Target, an ABC-type transport auxiliary lipoprotein component domain-containing protein from Nitratiruptor: MRFVWLIALLMMGCAQKVYHQPYIETTAHYHTKIFIGVADVELPDYLLIDKILVQEESERFIDFALAGEPDELLTKRLIAYLRSYLGNENVLHYPWEGDKVPRCIVKLHVDAIYIHADQLVIEGYYFDKKFVVKKDLQENIQQTFDSALQNLYAMVAKDVAKRCLHKKIDAN
Starting antibody Fv, heavy chain then light chain: VH: QVKLVQSGAEVKKPGASVKVSCKASGYIFTKFTYAWVRQAPGQGLEWIGEIQLYKGKINYAQKFQGRATMTADTSTSTVYMELSSLRSEDTAVYYCARGGRSSGYYGVWGQGTTVTVSS VL: DIQMTQSPSSLSASVGDRVTITCQASQDIFNFLNWYQQKPGKAPKLLIYYAFALQSGVPSRFSGSGSGTDYTFTISSLQPEDIATYYCQQDHNYPRTFGGGTKVEIK

Co-folded model of the target and the binder:
Amino acid sequence: MRFVWLIALLMMGCAQKVYHQPYIETTAHYHTKIFIGVADVELPDYLLIDKILVQEESERFIDFALAGEPDELLTKRLIAYLRSYLGNENVLHYPWEGDKVPRCIVKLHVDAIYIHADQLVIEGYYFDKKFVVKKDLQENIQQTFDSALQNLYAMVAKDVAKRCLHKKIDAN
Amino acid sequence: QVKLVQSGAEVKKPGASVKVSCKASGYIFTKFTYAWVRQAPGQGLEWIGEIQLYKGKINYAQKFQGRATMTADTSTSTVYMELSSLRSEDTAVYYCARGGRSSGYYGVWGQGTTVTVSS
Amino acid sequence: DIQMTQSPSSLSASVGDRVTITCQASQDIFNFLNWYQQKPGKAPKLLIYYAFALQSGVPSRFSGSGSGTDYTFTISSLQPEDIATYYCQQDHNYPRTFGGGTKVEIK
Repeated sequence: MRFVWLIALLMMGCAQKVYHQPYIETTAHYHTKIFIGVADVELPDYLLIDKILVQEESERFIDFALAGEPDELLTKRLIAYLRSYLGNENVLHYPWEGDKVPRCIVKLHVDAIYIHADQLVIEGYYFDKKFVVKKDLQENIQQTFDSALQNLYAMVAKDVAKRCLHKKIDAN
Repeated sequence: QVKLVQSGAEVKKPGASVKVSCKASGYIFTKFTYAWVRQAPGQGLEWIGEIQLYKGKINYAQKFQGRATMTADTSTSTVYMELSSLRSEDTAVYYCARGGRSSGYYGVWGQGTTVTVSS
Repeated sequence: DIQMTQSPSSLSASVGDRVTITCQASQDIFNFLNWYQQKPGKAPKLLIYYAFALQSGVPSRFSGSGSGTDYTFTISSLQPEDIATYYCQQDHNYPRTFGGGTKVEIK
């Protein structure tokens, strides 16, 4: 349970708050080969920087850095989560090259990330469904966000299974 | 807040070219997609093309391929559209619009630039 | 190219009426469908994106619905300031394409 890269990070000192990609569930719930497109996650303008801004109930923001562009990271993590949850390597970034027709396209919109009543809140929609994900604040805002994001991705994955999958036994 | 300000009206003769500018306010200029849309008098909206600045990708409607050229200048936060070999049917109001990062829904529009092509 | 067929081309309604405009795509556009309002001499204004998402600052009397190839825009209670031409537009594929527009007038 010791990572050599964790030791290297500690030895380099603490320059800023940097998070790796969100946690991914590794347990597959299905097995399918249908093509599912994942469009770029849509973020409001204030989140299109190299960090996540969380609006407090005042007009202030709390931030934490990401290792890359937020929309790209959230998109890659969503794809990885859906691949793992669905047992399906044909969950791909959309649009793609060629003539493959997707069964579904997943477009996740995040409208706001804020703190309310001691909870981190993520609001948005996907498909035709509005969502609100809430997570009780912990000392580490980045850990709170990662937990909220996992709950969101689990919701998306369950709805993708309901809307896009047919129950099939994969012969190949 | 992002704001798009376009260059002034143009009067051109058939066969000439026109270059319309669209200046964006804001230091996040390169993170978005910009489109050009025109509207002939009394007509609907016609999509010309779109430039994705963060990837440097450009797409044109087939009708304008070979006549329209879209460019950008990041030092001035300005996008351009040049239309060559003008004809009278190119008389229109030309709008620039900002989409999302890669999304083509246009939440911010310029004021429009009237281009009149007449002999 | 994805063709967008918008209906009706014009309509007249009284203040307070429910107004419905439809848009049909030539293929599945996976909810990548947007609605714009344009008043004479003005640039278009985005009202709805992703078929049903209300743009910030847009009154709640505007709504969108639909899926696949068939989409609907609704004004629940027409107001005098809603007199405009309305356009649908898909952003599923390139080129982006607009519907022909629907001119909304007061009786």

Residue numbers simply count along each chain as shown, not by an antibody numbering scheme. Structures and outcomes alike were computed: each result is a modelled shift in binding, and none was measured.

The site had two halves. Facing the heavy chain was an acidic surface built from the target's D40, E42, D45, E69, D71 and E72, with L48 as a greasy spot among them. Heavy K31, R98 and R101 answered it with positive charge, while heavy F32 covered L48 and D45. Facing the light chain was a strand surface of the target's I105, K107, H109, Y125 and F127, with P102 and Y94 nearby. Light F30, F32, Y49, Y50 and F52 covered most of it, and light H92 sat against Y94. Each round below was judged against the template, the best design so far.

## Round 1: heavy 31, light 49 and 52

The swaps K31Y (heavy) + Y49L + F52Y (both light) were predicted to diminish binding greatly, so the template stayed. In the template, heavy K31 formed a salt bridge with the target's E69 and hydrogen-bonded to the backbone of L48. Light Y49 lay against H109 and Y125, and light F52 against Y125, F127 and D128. The new complex had no dependable pose, so its contacts cannot be read. Losing a positive charge beside E69 probably hurt, but the three swaps were not separated.

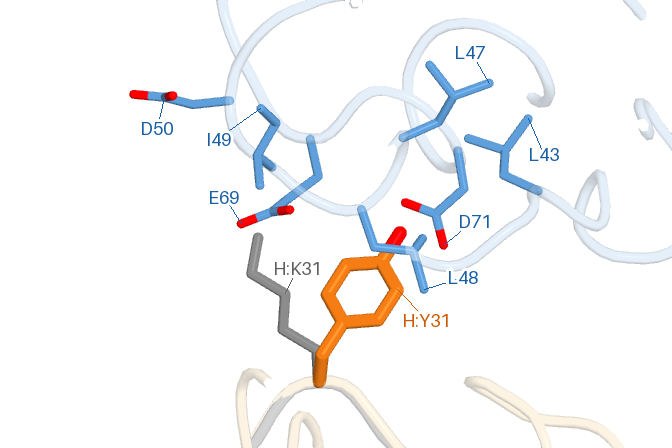
Heavy K31Y laid onto the earlier pose, with the old side chain gray, the new one orange and target residues including L48, E69 and D71 blue. Dashes in these pictures mark polar contacts in a single prediction; the text follows the consensus of the predictions, so the two can differ.

## Round 2: light 32 and 50

F32Y + Y50W, both on the light chain, were also predicted to diminish binding by a wide margin, and neither was kept. Light F32 had rested on the target's I105 and K107, and light Y50 on K107, H109, Y125 and F127. Again the model gave no trustworthy placement. One possible reason is that F32Y put a polar hydroxyl near greasy I105, though the pair leaves the blame unassigned.

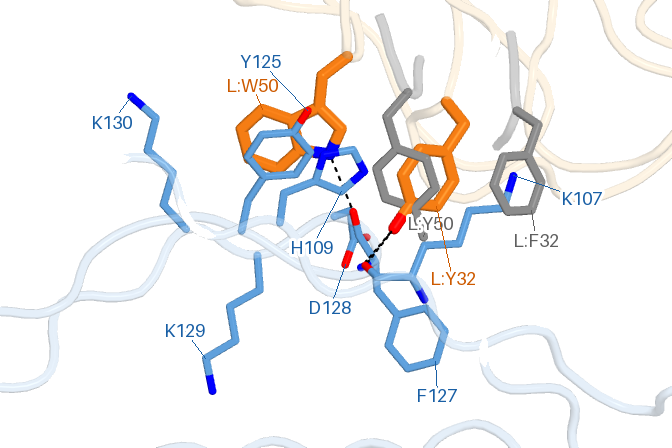
Light Y50W and F32Y near the target's K107, H109, Y125 and F127.

## Round 3: heavy 105

Y105K, a lone swap in the third heavy-chain loop, was predicted to boost binding and entered the template. The tyrosine had touched the target's E42 and hydrogen-bonded to it; the lysine made a salt bridge with it instead. A neighboring hydrogen bond from heavy S103 to E42 disappeared, yet the balance was favorable. The likely reason is charge: a positive side chain suits an acidic residue.

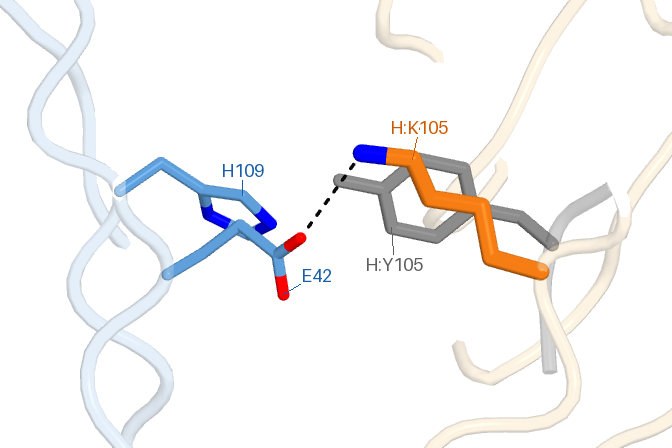
Heavy Y105K beside the target's E42 and H109.

## Round 4: heavy 54, light 49 and 50

Y54F (heavy) + Y49W + Y50D (both light) were predicted to diminish binding, and the template was unchanged. Heavy Y54 had lain against the target's E69 and E72, with a hydrogen bond to E72; F54 only grazed E72. Light W49 kept H109 but lost Y125. Light D50 gained a salt bridge with K107 and a hydrogen bond to H109, but gave up Y125 and F127. The heavy K105 bridge to E42 vanished too. New charge pairing at light 50 apparently did not repay the contact lost across the interface.

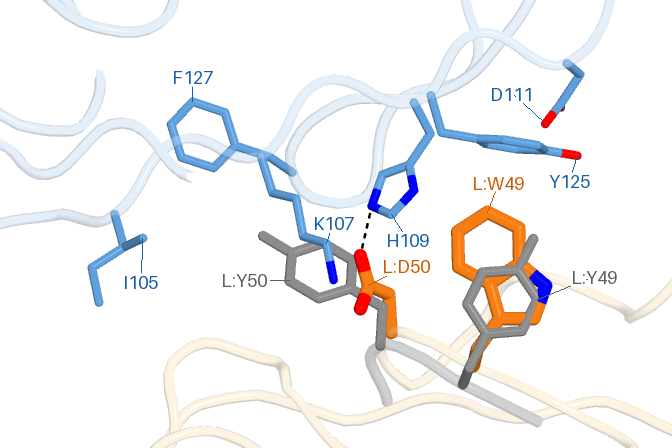
Light Y50D and Y49W near the target's K107, H109, Y125 and F127.

## Round 5: heavy 28, light 52 and 92

I28N (heavy) + F52H + H92L (both light) were predicted to boost binding, and all three were carried forward. Heavy 28 had little contact before and none that held after. Light H52 kept Y125 and added a hydrogen bond to the backbone of the target's F127, while losing its packing on F127 and D128. Light L92 still covered Y94 but lost the histidine's hydrogen bonds there; light N93 now supplied one. Light F32 also reached A39, and light Y49 let go of Y125. The polar link made by H52 may have helped, but no single swap can claim the gain.

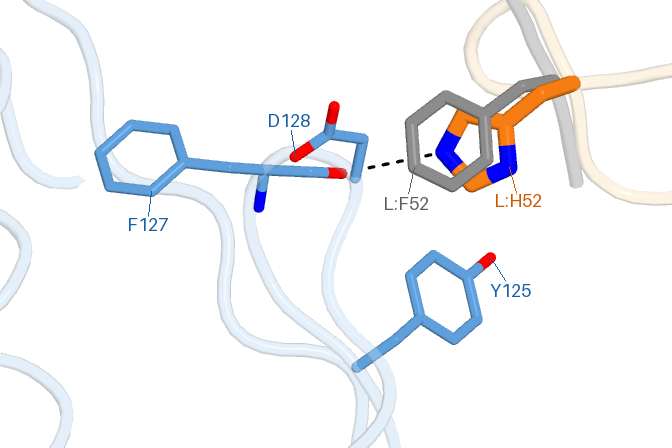
Light F52H beside the target's Y125, F127 and D128.

## Round 6: heavy 103, light 49 and 50

S103Q (heavy) + Y49L + Y50E (both light) were predicted to diminish binding severely, and the template held. Heavy S103 and light Y49 were by then making only marginal contact, with E42 and Y125 respectively. Light Y50 was the substantial one, spread over the target's K107, H109, Y125 and F127. No reliable pose came back. A charged glutamate is probably a poor stand-in for an aromatic ring against Y125 and F127, although the trio was tested only together.

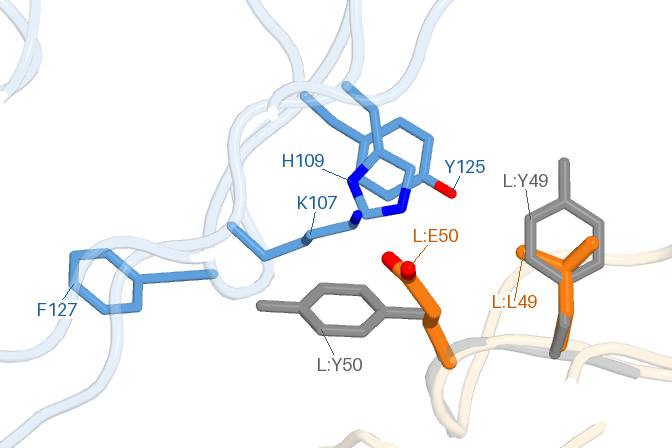
Light Y50E and Y49L laid onto the earlier pose, near the target's K107, H109, Y125 and F127.

## Round 7: heavy 102

S102T, alone in the third heavy-chain loop, was predicted to leave binding about level, so the serine stayed. Both residues hydrogen-bonded to the target's D40, and heavy N28 picked up a hydrogen bond to the backbone of L48. Since serine and threonine both carry a hydroxyl, the near-tie is unsurprising.

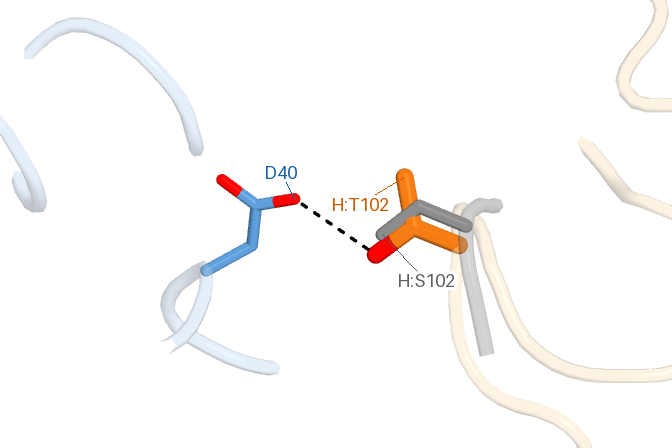
Heavy S102T beside the target's D40.

## Round 8: light 30

F30L, a single light-chain swap, was predicted to diminish binding dramatically, and phenylalanine remained. It had covered the target's P102, C104 and I105; with leucine, the model lost its confident placement. Leucine is greasy too, so the likely shortfall is the size and flat aromatic face of the ring.

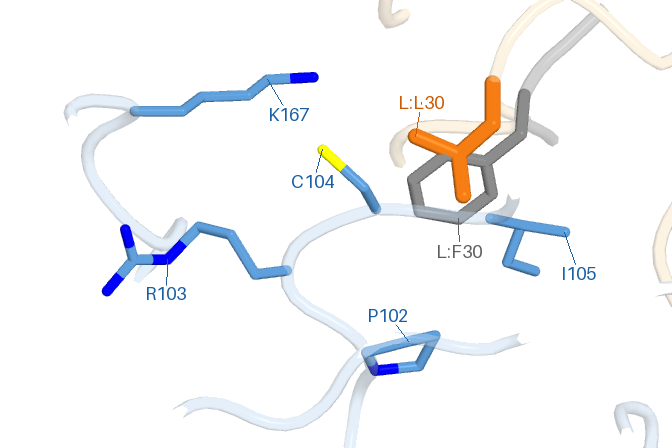
Light F30L near the target's P102, R103, C104 and I105.

## Round 9: light 31, 52 and 92

N31R + H52F + L92F, all on the light chain, were predicted to diminish binding heavily, leaving the template as it was. Light N31 had no lasting contact to lose. Light H52 had touched the target's Y125 and hydrogen-bonded to the backbone of F127, and light L92 had covered Y94. No dependable pose emerged. Phenylalanine cannot make the hydrogen bond of H52, which may be part of the cost.

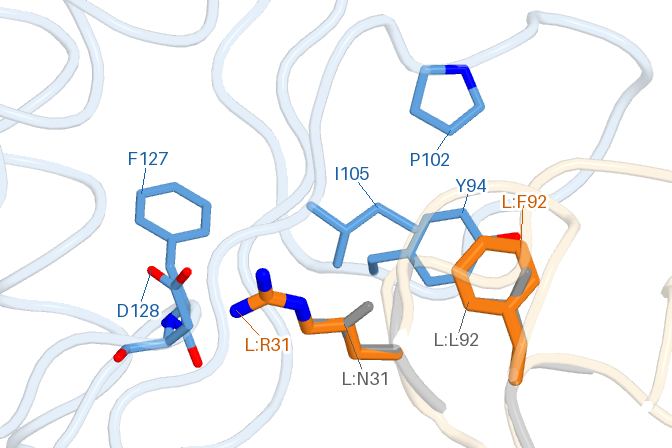
Light L92F and N31R laid onto the earlier pose, near the target's Y94, P102, F127 and D128.

## Round 10: heavy 28, light 53 and 92

N28T (heavy) + A53S + L92F (both light) were predicted to diminish binding just as sharply, and none was adopted. Heavy N28 had no steady contact and light A53 only brushed the target's Y125, so light L92, resting on Y94, had the most to lose. The pose was again unreliable. Phenylalanine may be too bulky beside Y94, but the contacts do not settle it.

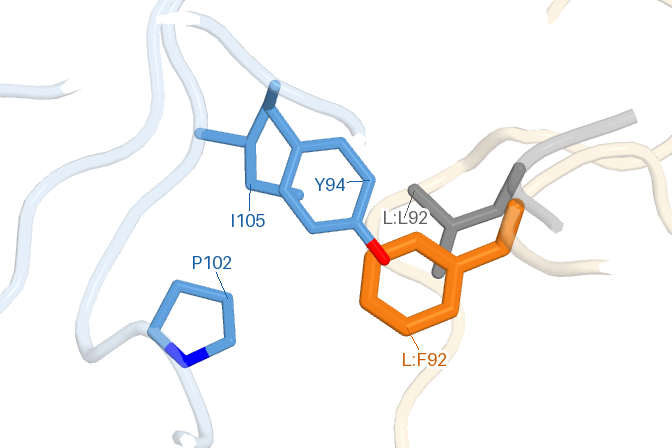
Light L92F near the target's Y94, P102 and I105.

## Round 11: light 31, 32 and 92

N31R + F32L + L92S, again all light-chain, were predicted to diminish binding, so the template did not move. R31 sat close to the target's R163, like charge near like. L32 kept I105 but lost A39 and K107. S92 replaced side-chain packing on Y94 with a hydrogen bond from its own backbone, and N93 lost its bond to Y94. Heavy K31 also came away from L48, while light Y49 regained H109. The smaller side chain at light 32 probably contributed, alongside the charge clash.

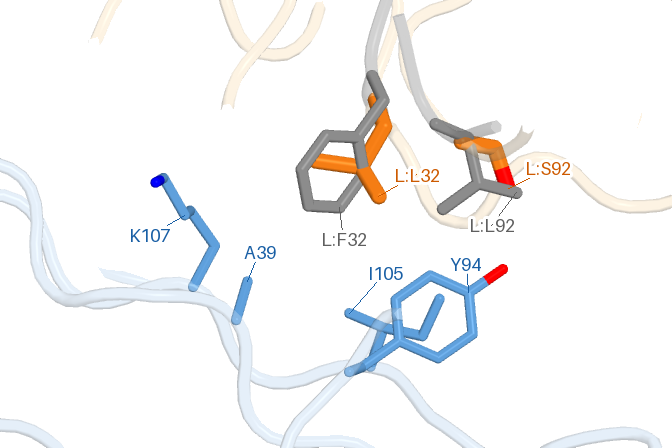
Light F32L and L92S near the target's A39, Y94, I105 and K107.

## Round 12: heavy 105, light 50

K105R (heavy) + Y50F (light) were predicted to make almost no difference, and the template was retained. R105 kept the salt bridge with the target's E42 and lay against it as well. F50 covered the same K107, H109, Y125 and F127 as the tyrosine. Charge was preserved at one position and an aromatic ring at the other, which fits the flat result.

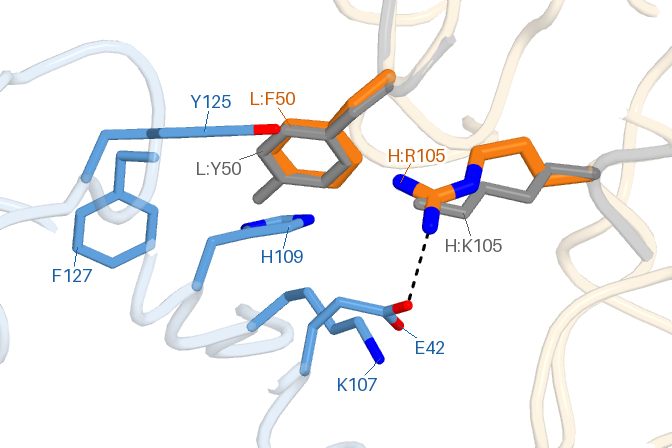
Light Y50F and heavy K105R, with the target's E42, K107, H109, Y125 and F127.

## Round 13: heavy 101 and 103, light 92

R101Y + S103Q (both heavy) + L92N (light) were predicted to diminish binding very strongly, and all were dropped. Heavy R101 had bridged the target's E69 and D71 and covered L48; heavy S103 hardly met E42; light L92 lay on Y94. The complex lost its confident pose. Tyrosine has no positive charge to offer two acids, a probable cause, though not an isolated one.

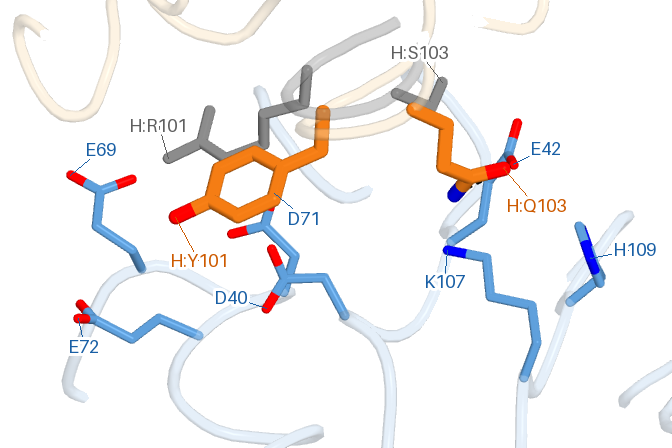
Heavy R101Y and S103Q near the target's E42, E69, D71 and E72.

## Round 14: light 31 and 50

N31Y + Y50W, both on the light chain, were predicted to boost binding and joined the template. Where N31 had no steady partner, Y31 covered the target's F127 and D128 and hydrogen-bonded to R163. W50 kept K107, H109 and Y125, and exchanged packing on F127 for a hydrogen bond to its backbone. The new aromatic contact at light 31 is a plausible source of the gain, but the swaps came as a pair.

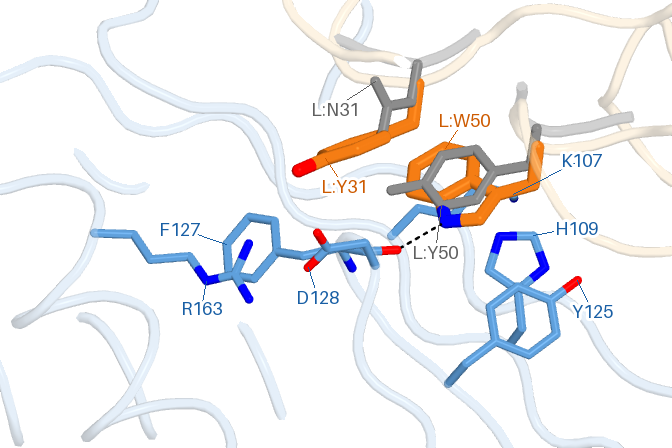
Light Y50W and N31Y near the target's K107, Y125, F127, D128 and R163.

## Round 15: light 50 and 52

W50Y + H52W, light-chain neighbors, were predicted to boost binding, and both were taken up. Y50 restored the original residue, covering the target's K107, H109, Y125, Y126 and F127 while still hydrogen-bonding to the F127 backbone. W52 kept Y125, D128 and its own bond to that backbone, and added K130. Broader aromatic cover probably helped, with credit shared between the two.

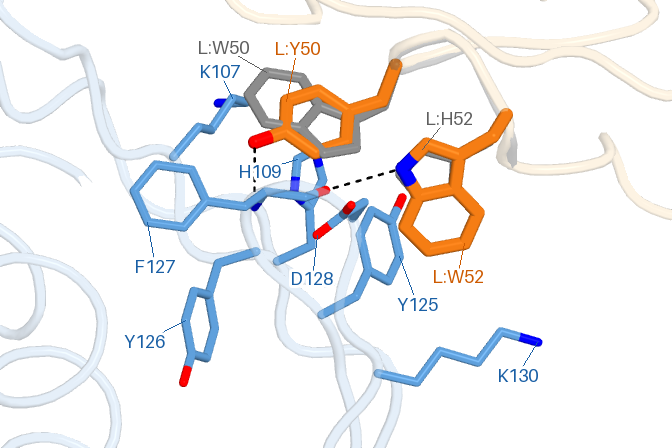
Light W50Y and H52W near the target's Y125, Y126, F127, D128 and K130.

## The design that came out ahead

The round 15 design was the overall best, predicted to bind far more strongly than the start. It differs by I28N + Y105K on the heavy chain and N31Y + F52W + H92L on the light.

Final design, heavy chain then light chain: VH: QVKLVQSGAEVKKPGASVKVSCKASGYNFTKFTYAWVRQAPGQGLEWIGEIQLYKGKINYAQKFQGRATMTADTSTSTVYMELSSLRSEDTAVYYCARGGRSSGKYGVWGQGTTVTVSS VL: DIQMTQSPSSLSASVGDRVTITCQASQDIFYFLNWYQQKPGKAPKLLIYYAWALQSGVPSRFSGSGSGTDYTFTISSLQPEDIATYYCQQDLNYPRTFGGGTKVEIK

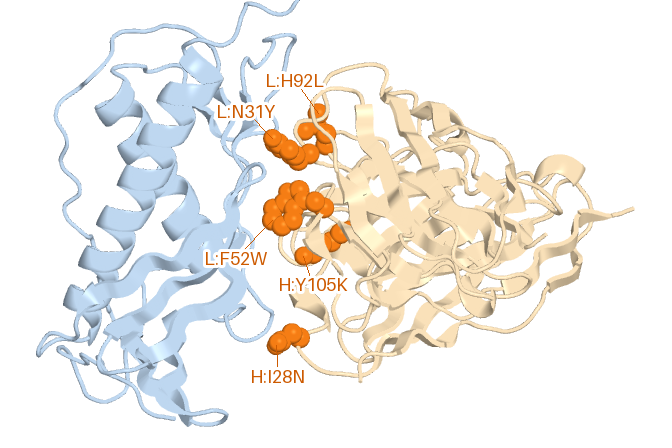
The whole final complex, with the target pale blue, the binder pale orange and side chains changed from the start as orange spheres.

## What this target wants from a binder

The predictions favor positive charge from the heavy chain against the target's acidic surface. Lysine at 105 is the clearest case, tested alone, and arginine seemed to serve there too. Keeping K31, R98 and R101 is sensible, since removing charge at 31 or 101 appeared only in groups that fared badly. A small hydroxyl residue at heavy 102 suits D40, and tyrosine at heavy 54 is worth keeping for E69 and E72.

From the light chain, the strand surface favors aromatic cover. Phenylalanine at 30 has the firmest support, because leucine alone was costly. Phenylalanine at 32, tyrosine at 31 and 50, and tryptophan at 52 complete the surface, though their evidence comes from combined swaps. Tryptophan at 50 appeared in both a losing and a winning pair, so its value depends on company or remains unclear. Leucine at 92 is the better-supported partner for Y94; phenylalanine, serine and asparagine there all came in losing groups.

The predictions advise against acids at light 50, arginine at light 31 near R163, and replacing light Y49, with the caution that none of these was tested alone.